The site on the target, a DUF6265 domain-containing protein from a Flavobacteriales bacterium, posed a mixed chemical problem. Its strands displayed aliphatic and aromatic side chains among glutamates, and its loops were rich in asparagines and charged residues, so a binder had to cover nonpolar surface without stranding polar groups.

Target sequence: MKNLFVLFVAFSFICSCAETDEMQFVKKLGGKWASEENENSRFFEEWEVLTNGNLRGKGFLLSDGVDTTVSEELKIEKIKNEIFYVATVKNENNNQPVKFLLVENDSQHLVFENKLHDFPQRIKYFFLSERELKVVVEGEYKGQNESNEMLLGKW

Starting minibinder, 71 residues: ERVLRLERVDDGVRYYSFRFRFPRTGAVIRLRFSYDPRTGRFRLLKVESDDPAALYSVIRLFREVVEEVRQ

Predicted starting complex, target first:
Amino acid sequence: MKNLFVLFVAFSFICSCAETDEMQFVKKLGGKWASEENENSRFFEEWEVLTNGNLRGKGFLLSDGVDTTVSEELKIEKIKNEIFYVATVKNENNNQPVKFLLVENDSQHLVFENKLHDFPQRIKYFFLSERELKVVVEGEYKGQNESNEMLLGKW
Amino acid sequence: ERVLRLERVDDGVRYYSFRFRFPRTGAVIRLRFSYDPRTGRFRLLKVESDDPAALYSVIRLFREVVEEVRQ
């Protein structure tokens, strides 16, 4: 009799966890991430996991420790059955948001893709450890796939 | 379209502007930066773009112009 009650409670918890699984790996982006310094500049990417399970973030460069005012307002949000990385320009702007569809989603990596963008067309995140995030960006240029890699550390 | 311009020299420090237009979308990236040839140091002073996802392109383009100016 007691064992049957325990099984029923455990089954309920499993069902609750399944409801959030689509965002579980995206949530690993949470926190502050920084590149090594190059040419007196350091790149930062920050993500906040919101209570609704979506993420809000920003990317920016500091040069000589001074903010160069490059500020990308970022979101990762679920819309119906799809997950999007969304970039917008800060302040009043007439520019359309740029959206990247999550096309690969697992415990090791994420791939966000927009084939209509110039560069990047793909943003890839590789979870190397709890403190190391590799970012690979790719895009087609003159029929060639160009790519850049950055290693980010937990800040 | 890609334009790199030396705007001024002040106390031996060179000040540049750089503009890049993406061929597909027509979006623009503008950089302003300085180079001190006595120290070899670059300083990125301002970045502007109407592409909301330009930051990785900024990193790439700045590396390219640094190589061009340094040579």
């Amino acid at each position: 009799m007691k064992n049957l009650f325990v099984l029923f409670v455990a089954f309920s918890f499993i069902c609750s966890c399944a409801e959030t699984d689509e965002m579980q790996f995206v949530k690993k982006l949470g926190g502050k991430w920084a590149s090594e310094e190059n040419e007196n500049s350091r790149f930062f990417e920050e993500w906040e996991v919101l209570t609704n399970g979506n993420l809000r973030g920003k990317g920016f460069l500091l040069s000589d420790g001074v903010d160069t005012t490059v500020s990308e307002e970022l979101k990762i949000e679920k819309i119906k059955n799809e997950i999007f990385y969304v970039a917008t320009v800060k302040n009043e702007n007439n520019n359309q948001p740029v959206k990247f569809l999550l096309v690969e989603n697992d415990s090791q990596h994420l791939v966000f893709e927009n084939k209509l963008h110039d560069f990047p067309q793909r943003i890839k995140y590789f979870f190397l450890s709890e403190r190391e995030l590799k970012v690979v960006v790719e895009g087609e240029y003159k029929g060639q796939n160009e790519s850049n890699e950055m290693l980010l550390g937990k800040w | 379209e890609r334009v790199l311009r030396l705007e001024r020299v002040d106390d031996g420090v060179r000040y540049y502007s750089f503009r890049f237009r993406f061929p597909r979308t027509g979006a623009v990236i503008r950089l302003r930066f300085s180079y001190d040839p006595r120290t070899g140091r670059f300083r990125l002073l301002k970045v502007e773009s109407d592409d909301p996802a330009a930051l990785y392109s900024v990193i790439r383009l700045f590396r390219e112009v640094v190589e061009e100016v340094r040579q």

Every structure and binding effect described here was computed, and none was measured. Each round made replacements in the template, the best design up to that point.

Round 1 changed Phe22 to Val, Lys46 to Arg and Arg60 to His. In the binder's strands, Phe22 had touched target Asp118 and Lys46 had grazed target Thr68, while helical Arg60 lay against target Phe119 and Asn148. Versus the template, the variant was predicted to bind far worse. No reliable pose emerged, so contacts could not explain the loss.

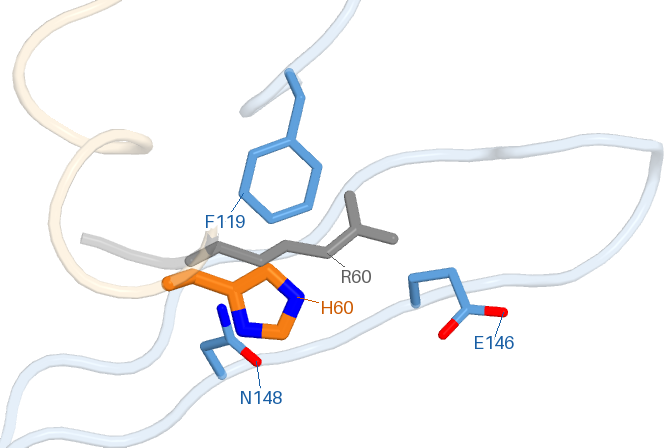
Arg60 to His, overlaid on the earlier pose near target Phe119, Glu146 and Asn148, with the old side chain gray, the new one orange and target residues blue. These views use one predicted model apiece and draw its polar contacts as dashes; the text counts only contacts that most of the models share.

Round 2 changed Pro23 to Ser and Ile59 to Gln. The loop proline had brushed target Asp118, and the helical isoleucine had met target Phe43, Leu61 and Met150. Computed affinity appeared lower than the template's. Of those three partners Gln59 kept only Met150, suggesting that an amide suited this nonpolar patch poorly, although Ser23 may have contributed.

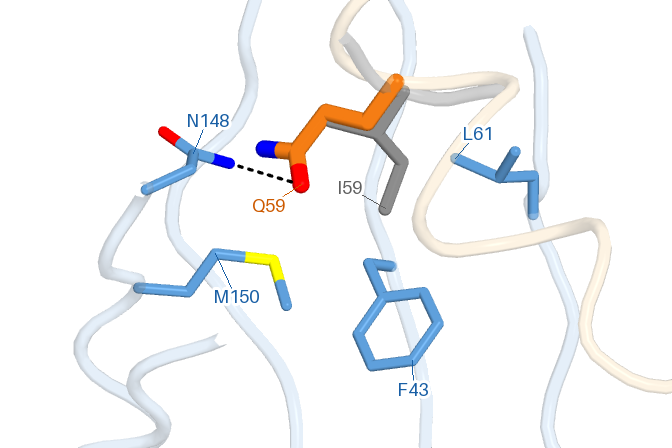
Ile59 to Gln, with target Phe43, Leu61 and Met150.

Round 3 changed Ala54 to Asn and Leu55 to Ile, where the binder's helix began. Both backbones had hydrogen-bonded to target Glu72, and Leu55 had touched target Phe43, Gly59, Phe60, Leu61, Val70 and Glu72. The pair was expected to leave the binder better able to bind, and it entered the template. Both bonds persisted, while Ile55 gave up target Gly59 and Leu61, so the contacts did not explain the gain.

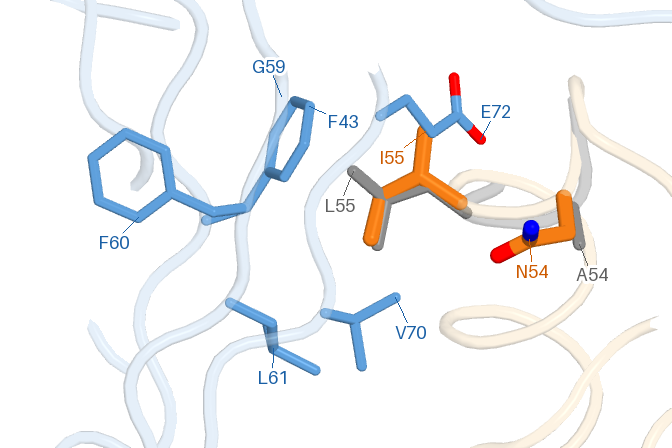
Leu55 to Ile and Ala54 to Asn, with target Phe43, Phe60, Val70 and Glu72.

Round 4 changed Ala53 to Tyr and Glu64 to Arg. The loop alanine had rested on target Val98 and Phe100, whereas the helical glutamate had no steady partner. Modelled binding was far worse than the template's. Tyr53 met target Val89 instead, Arg64 grazed target Glu146, and binder Asp51 lost target His117. The ring was possibly too large for the alanine's niche.

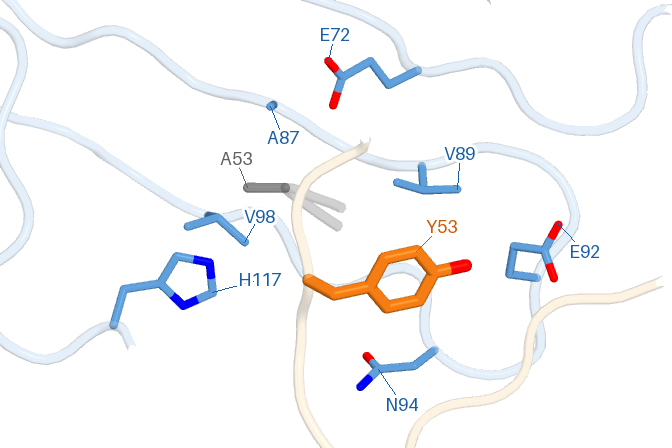
Ala53 to Tyr, with target Val89, Val98 and His117.

Round 5 changed only Pro23 to Val, at a loop position that touched target Tyr141 in this template. Predicted affinity was much lower. Val23 left that ring and only skimmed target Asp118. Proline restricts the backbone and may have held the loop in a useful shape.

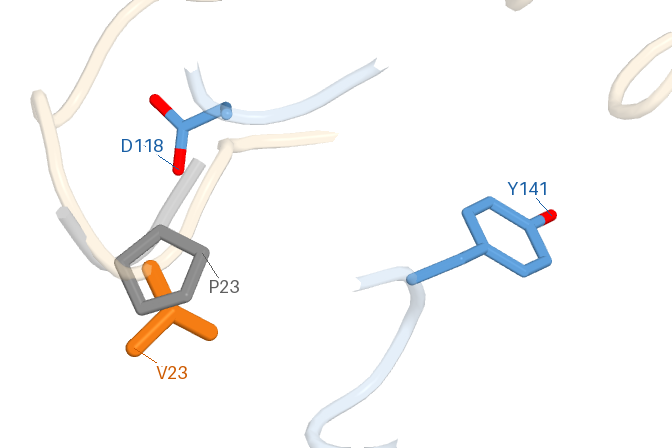
Pro23 to Val, with target Asp118 and Tyr141.

Round 6 changed Asp51 to Gly and Pro52 to Asn in the loop before the helix. Asp51 had hydrogen-bonded to target His117, and Pro52 had covered target Ala87, Thr88, Val89 and Val98. The variant was expected to be about as able to bind, and the template stayed. Gly51 lost the bond and Asn52 kept only target Val98, but gains elsewhere, including binder Phe20 against target Tyr141, perhaps compensated.

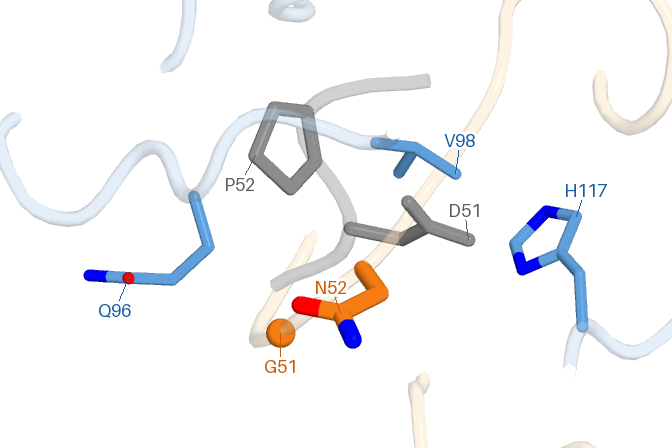
Pro52 to Asn and Asp51 to Gly, with target Gln96, Val98 and His117 and the old binder overlaid on the new pose.

Round 7 changed Leu44 to Arg in the fourth strand, where the backbone had hydrogen-bonded to target Ser63. Versus the template, this replacement was predicted to bind worse. That bond disappeared, and binder Arg41 lost its links to target Asn40 and Asp64. Another positive charge may have unsettled an already arginine-rich strand.

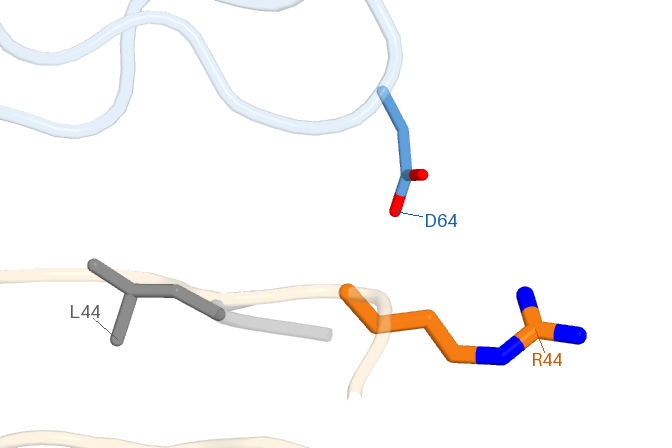
Leu44 to Arg beside target Asp64, with the old binder overlaid on the new pose.

Round 8 changed Arg60 to Phe in the helix. The arginine had contacted target Phe119 and Asn148 and formed a salt bridge with target Glu146. Computed affinity was higher, and the replacement was carried forward. The new ring lay among target Phe119, Tyr141, Glu146 and Asn148, while binder Phe20 and Phe22 gained aromatic partners. This cluster of rings apparently outweighed the salt bridge.

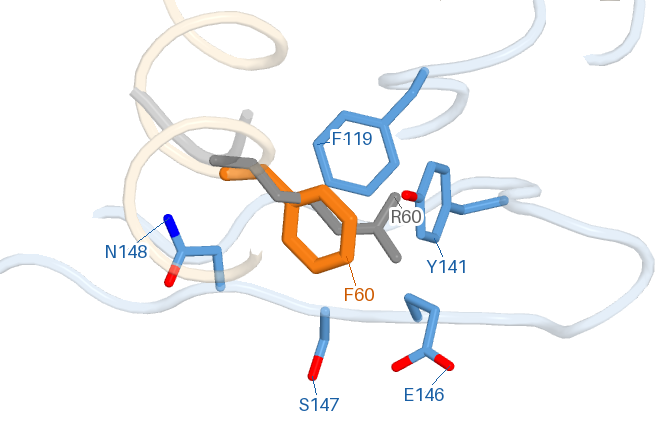
Arg60 to Phe, with target Phe119, Tyr141, Glu146 and Asn148.

Round 9 changed Arg24 to Glu, Leu44 to Lys and Arg70 to His. Loop Arg24 and helical Arg70 had formed salt bridges with target Glu140 and Glu39, respectively, and the Leu44 backbone had bonded to target Ser63. The binder was expected to be less able to bind. Both bridges vanished, and the Lys44 backbone bonded to target Asp64 instead. Poorer charge pairing was a plausible cause.

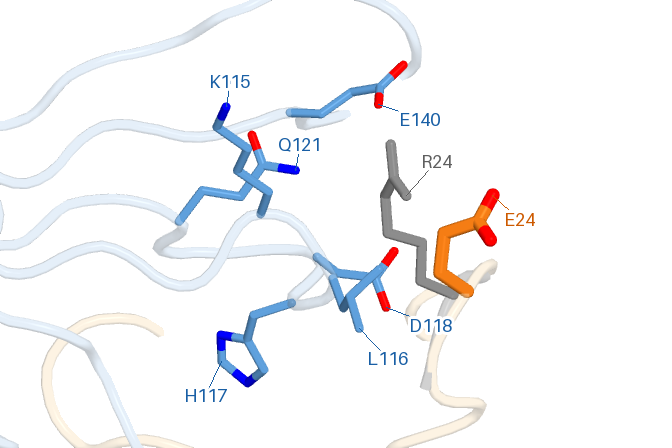
Arg24 to Glu, with target Asp118 and Glu140.

Round 10 changed Arg24 to Lys and Phe60 to Ile. The arginine had engaged target Asp118 and Glu140, and the phenylalanine had occupied the aromatic cluster. Modelled binding was worse than the template's. Lys24 lacked the salt bridge despite its charge, and Ile60 missed target Tyr141 and Glu146. Shorter reach at either position could have been responsible.

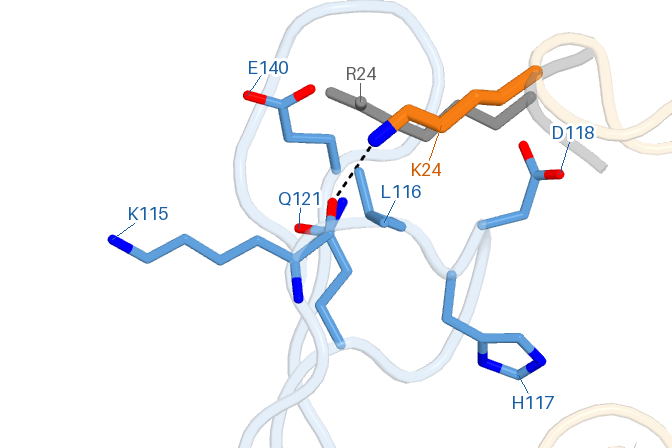
Arg24 to Lys, with target Lys115, Asp118 and Glu140.

Round 11 changed Arg2 to Glu in the first strand and Glu64 to Arg in the helix. Both had hydrogen-bonded to target Tyr141, with target Lys142 close to the like-charged Arg2 and paired with Glu64. Predicted affinity seemed about the same, and neither replacement was kept. Glu2 now paired with target Lys142 and Arg64 with target Glu146, apparently an equivalent arrangement of charges.

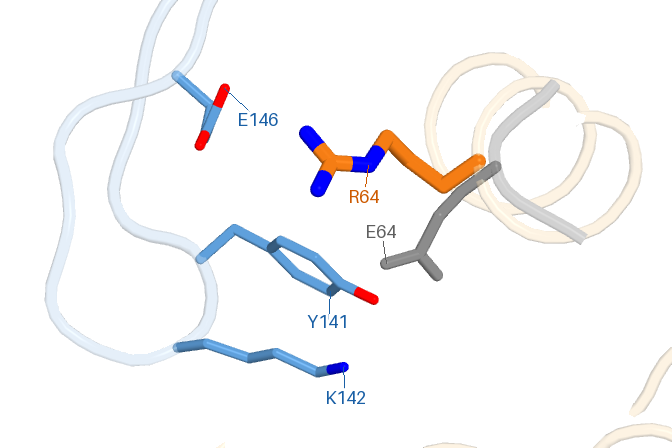
Glu64 to Arg, with target Tyr141, Lys142 and Glu146.

Round 12 changed Pro23 to Ile and Arg43 to Met. Pro23 had lightly touched target Asp118, and Arg43, in the fourth strand, had formed a salt bridge with target Asp64. The pair was expected to weaken binding. Met43 kept the contact without the charge, Ile23 gained a backbone bond to target Asp118, and binder Glu64 lost its bond to target Tyr141. Round 5 made the missing proline a likely contributor.

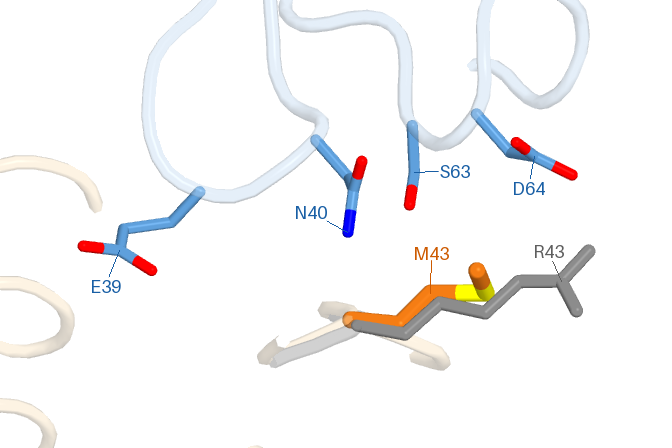
Arg43 to Met, with target Asn40, Ser63 and Asp64.

Round 13 changed Pro52 to Asn and Tyr56 to Phe. Pro52 had touched target Thr88, Val89 and Val98. Helical Tyr56 had sat among target Phe43, Pro120, Ile123, Val135, Val137 and Met150, hydrogen-bonding to target Glu45. The variant was predicted to bind about as well as the template, which was retained. Asn52 made only glancing contacts, while Phe56 kept every nonpolar partner, suggesting that the ring mattered more than the hydroxyl.

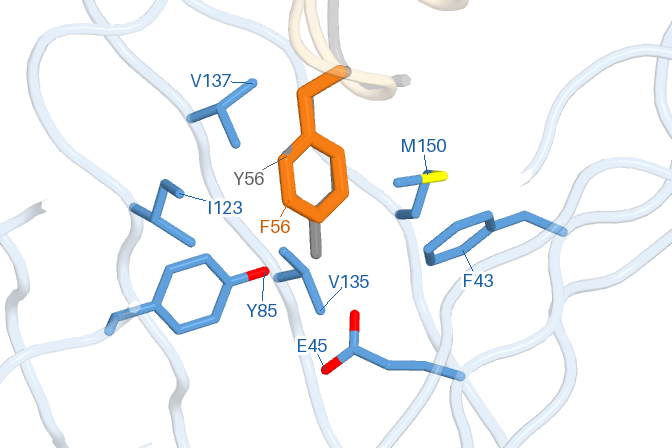
Tyr56 to Phe, with target Phe43, Glu45, Ile123, Val135, Val137 and Met150.

Round 14 changed Phe20 to His and Asp51 to Arg. Phe20, in the second strand, had leaned on target Tyr141 and Lys142, and Asp51 had bonded to target His117. Computed affinity was lower. His20 kept only the tyrosine, Arg51 merely brushed target Asn94, and binder Tyr56 and Ile59 each lost nonpolar contact. Either replacement may have disturbed the seating of the helix.

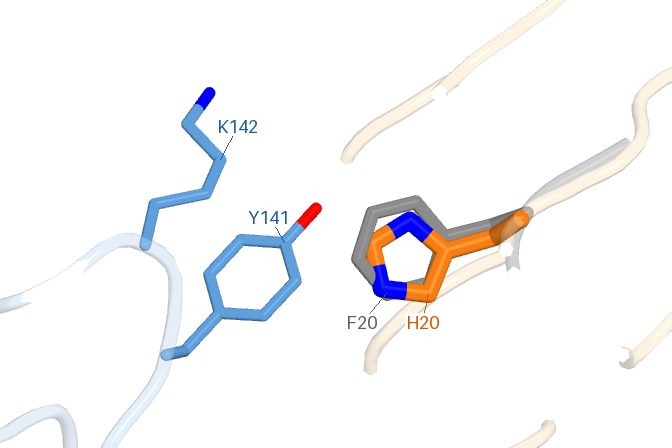
Phe20 to His, with target Tyr141 and Lys142.

Round 15 changed Ala53 to Leu, Asn54 to Ala and Phe60 to Arg. Ala53 had touched target Val98 and Phe100, the Asn54 backbone had bonded to target Glu72, and binder Phe60 had filled the aromatic cluster. The binder was expected to be far less able to bind. Leu53 reached additional residues, including target Tyr85 and Pro120, but Ala54 had no steady partner and Arg60 made only faint contact. Losing the ring probably hurt, and bulk at position 53 may have displaced the loop.

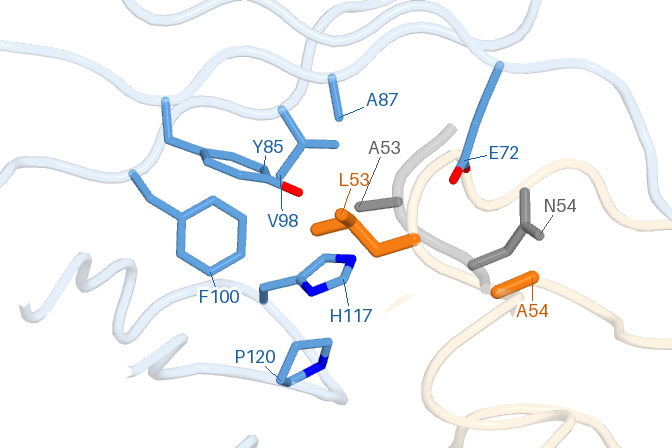
Ala53 to Leu and Asn54 to Ala, with target Glu72, Tyr85, Val98 and Phe100.

Round 16 changed Ile59 to Val, opposite target Phe43, Leu61 and Met150. Versus the template, predicted binding was worse. Val59 only skimmed target Phe43, Asn148 and Met150. Being nonpolar was seemingly insufficient when the side chain was one carbon shorter.

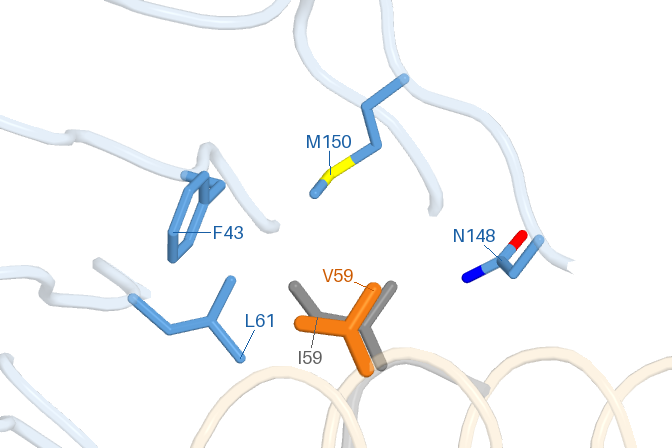
Ile59 to Val, with target Phe43, Leu61, Asn148 and Met150.

Round 17 changed Arg43 to Leu, at the salt bridge to target Asp64. Modelled affinity appeared about the same, and the template was unchanged. Leu43 still lay against the aspartate, so the charge seemed dispensable, which pointed further to the proline in round 12.

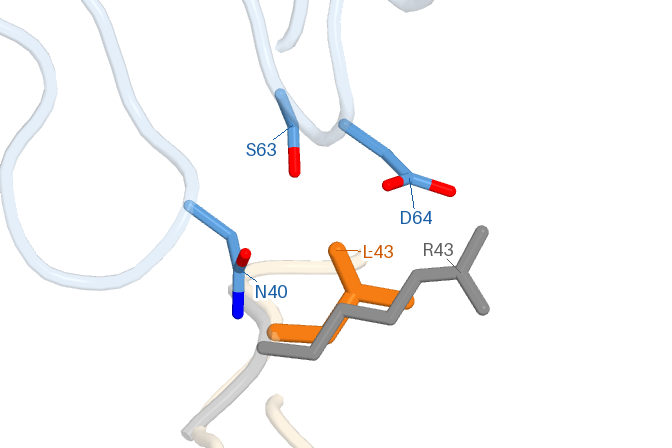
Arg43 to Leu, with target Asn40, Ser63 and Asp64.

Round 18 changed Arg24 to Val, Tyr56 to Thr and Phe60 to Leu. These residues had engaged, respectively, target Asp118 and Glu140, the pocket around target Ile123, and the cluster around target Phe119. The replacements were expected to leave the binder much less able to bind. The complex could not be modelled with confidence. Shrinking three large side chains plausibly removed too much interface, but their effects could not be separated.

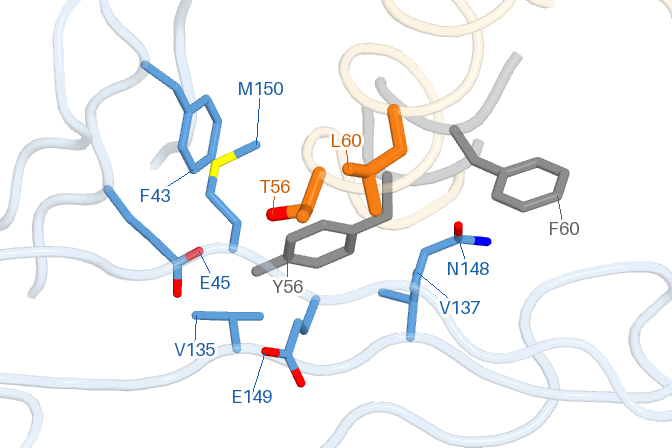
Tyr56 to Thr and Phe60 to Leu, with target Phe43, Val137, Asn148 and Met150.

Round 19 changed Asp51 to Gly, Asn54 to Leu and Tyr56 to Phe. The old residues had hydrogen-bonded to target His117, Glu72 and Glu45, respectively. The variant was predicted to bind better and became the template. Gly51 made backbone bonds with target Asn94 and Gln96, Leu54 covered target Val98, Phe100 and His117, and Phe56 stayed in its pocket. Binder Ser49 also gained bonds to target Asn91 and Asn93. Gly51 and Phe56 had each appeared in neutral variants, so the leucine's nonpolar contacts may have cooperated with a more flexible loop, although no variant isolated them.

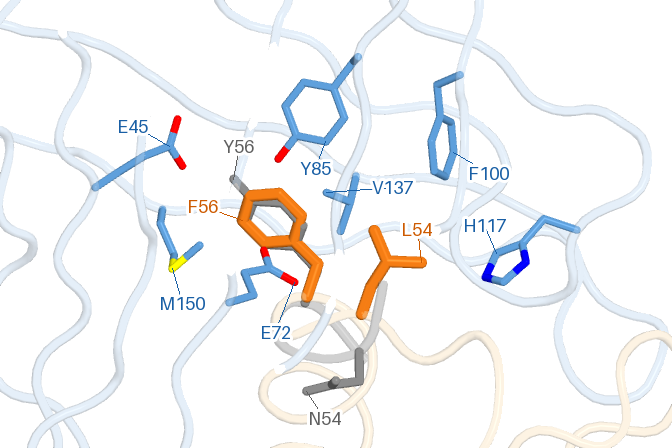
Tyr56 to Phe and Asn54 to Leu, with target Glu45, Glu72, Phe100, His117 and Val137.

The round 19 design was the best overall and was predicted to bind far better than the start. It carried Asp51 to Gly, Ala54 to Leu, Leu55 to Ile, Tyr56 to Phe and Arg60 to Phe.

Final sequence: ERVLRLERVDDGVRYYSFRFRFPRTGAVIRLRFSYDPRTGRFRLLKVESDGPALIFSVIFLFREVVEEVRQ

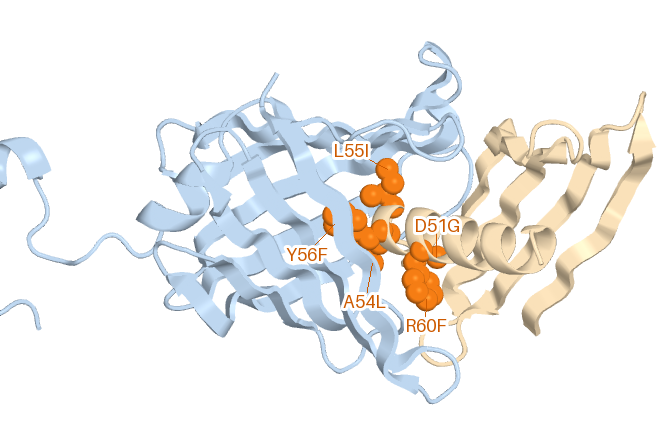
The final complex, with the target pale blue, the binder pale orange and side chains that differ from the start as orange spheres.

The predictions favored a binder whose helix presented a well-filled nonpolar face. This meant isoleucine at 55 against target Phe43 and Val70, an aromatic ring at 56 in the pocket around target Ile123, isoleucine at 59 reaching target Leu61 and Met150, and phenylalanine at 60 beside target Phe119 and Tyr141. In the preceding loop, they favored glycine at 51 together with leucine at 54, with alanine retained at 53. Around this core, they favored keeping binder Pro23, Arg24 against target Asp118 and Glu140, Phe20 against target Tyr141, and Leu44 with its backbone bond to target Ser63.

The charge at binder position 43, the proline at 52 and the hydroxyl at 56 appeared negotiable. Single replacements argued against removing Pro23, shortening Ile59, or having arginine at 44 or 60. Combined replacements argued, less firmly, against bulk at 53, a polar residue at 59, a small one at 56 and the loss of Arg24.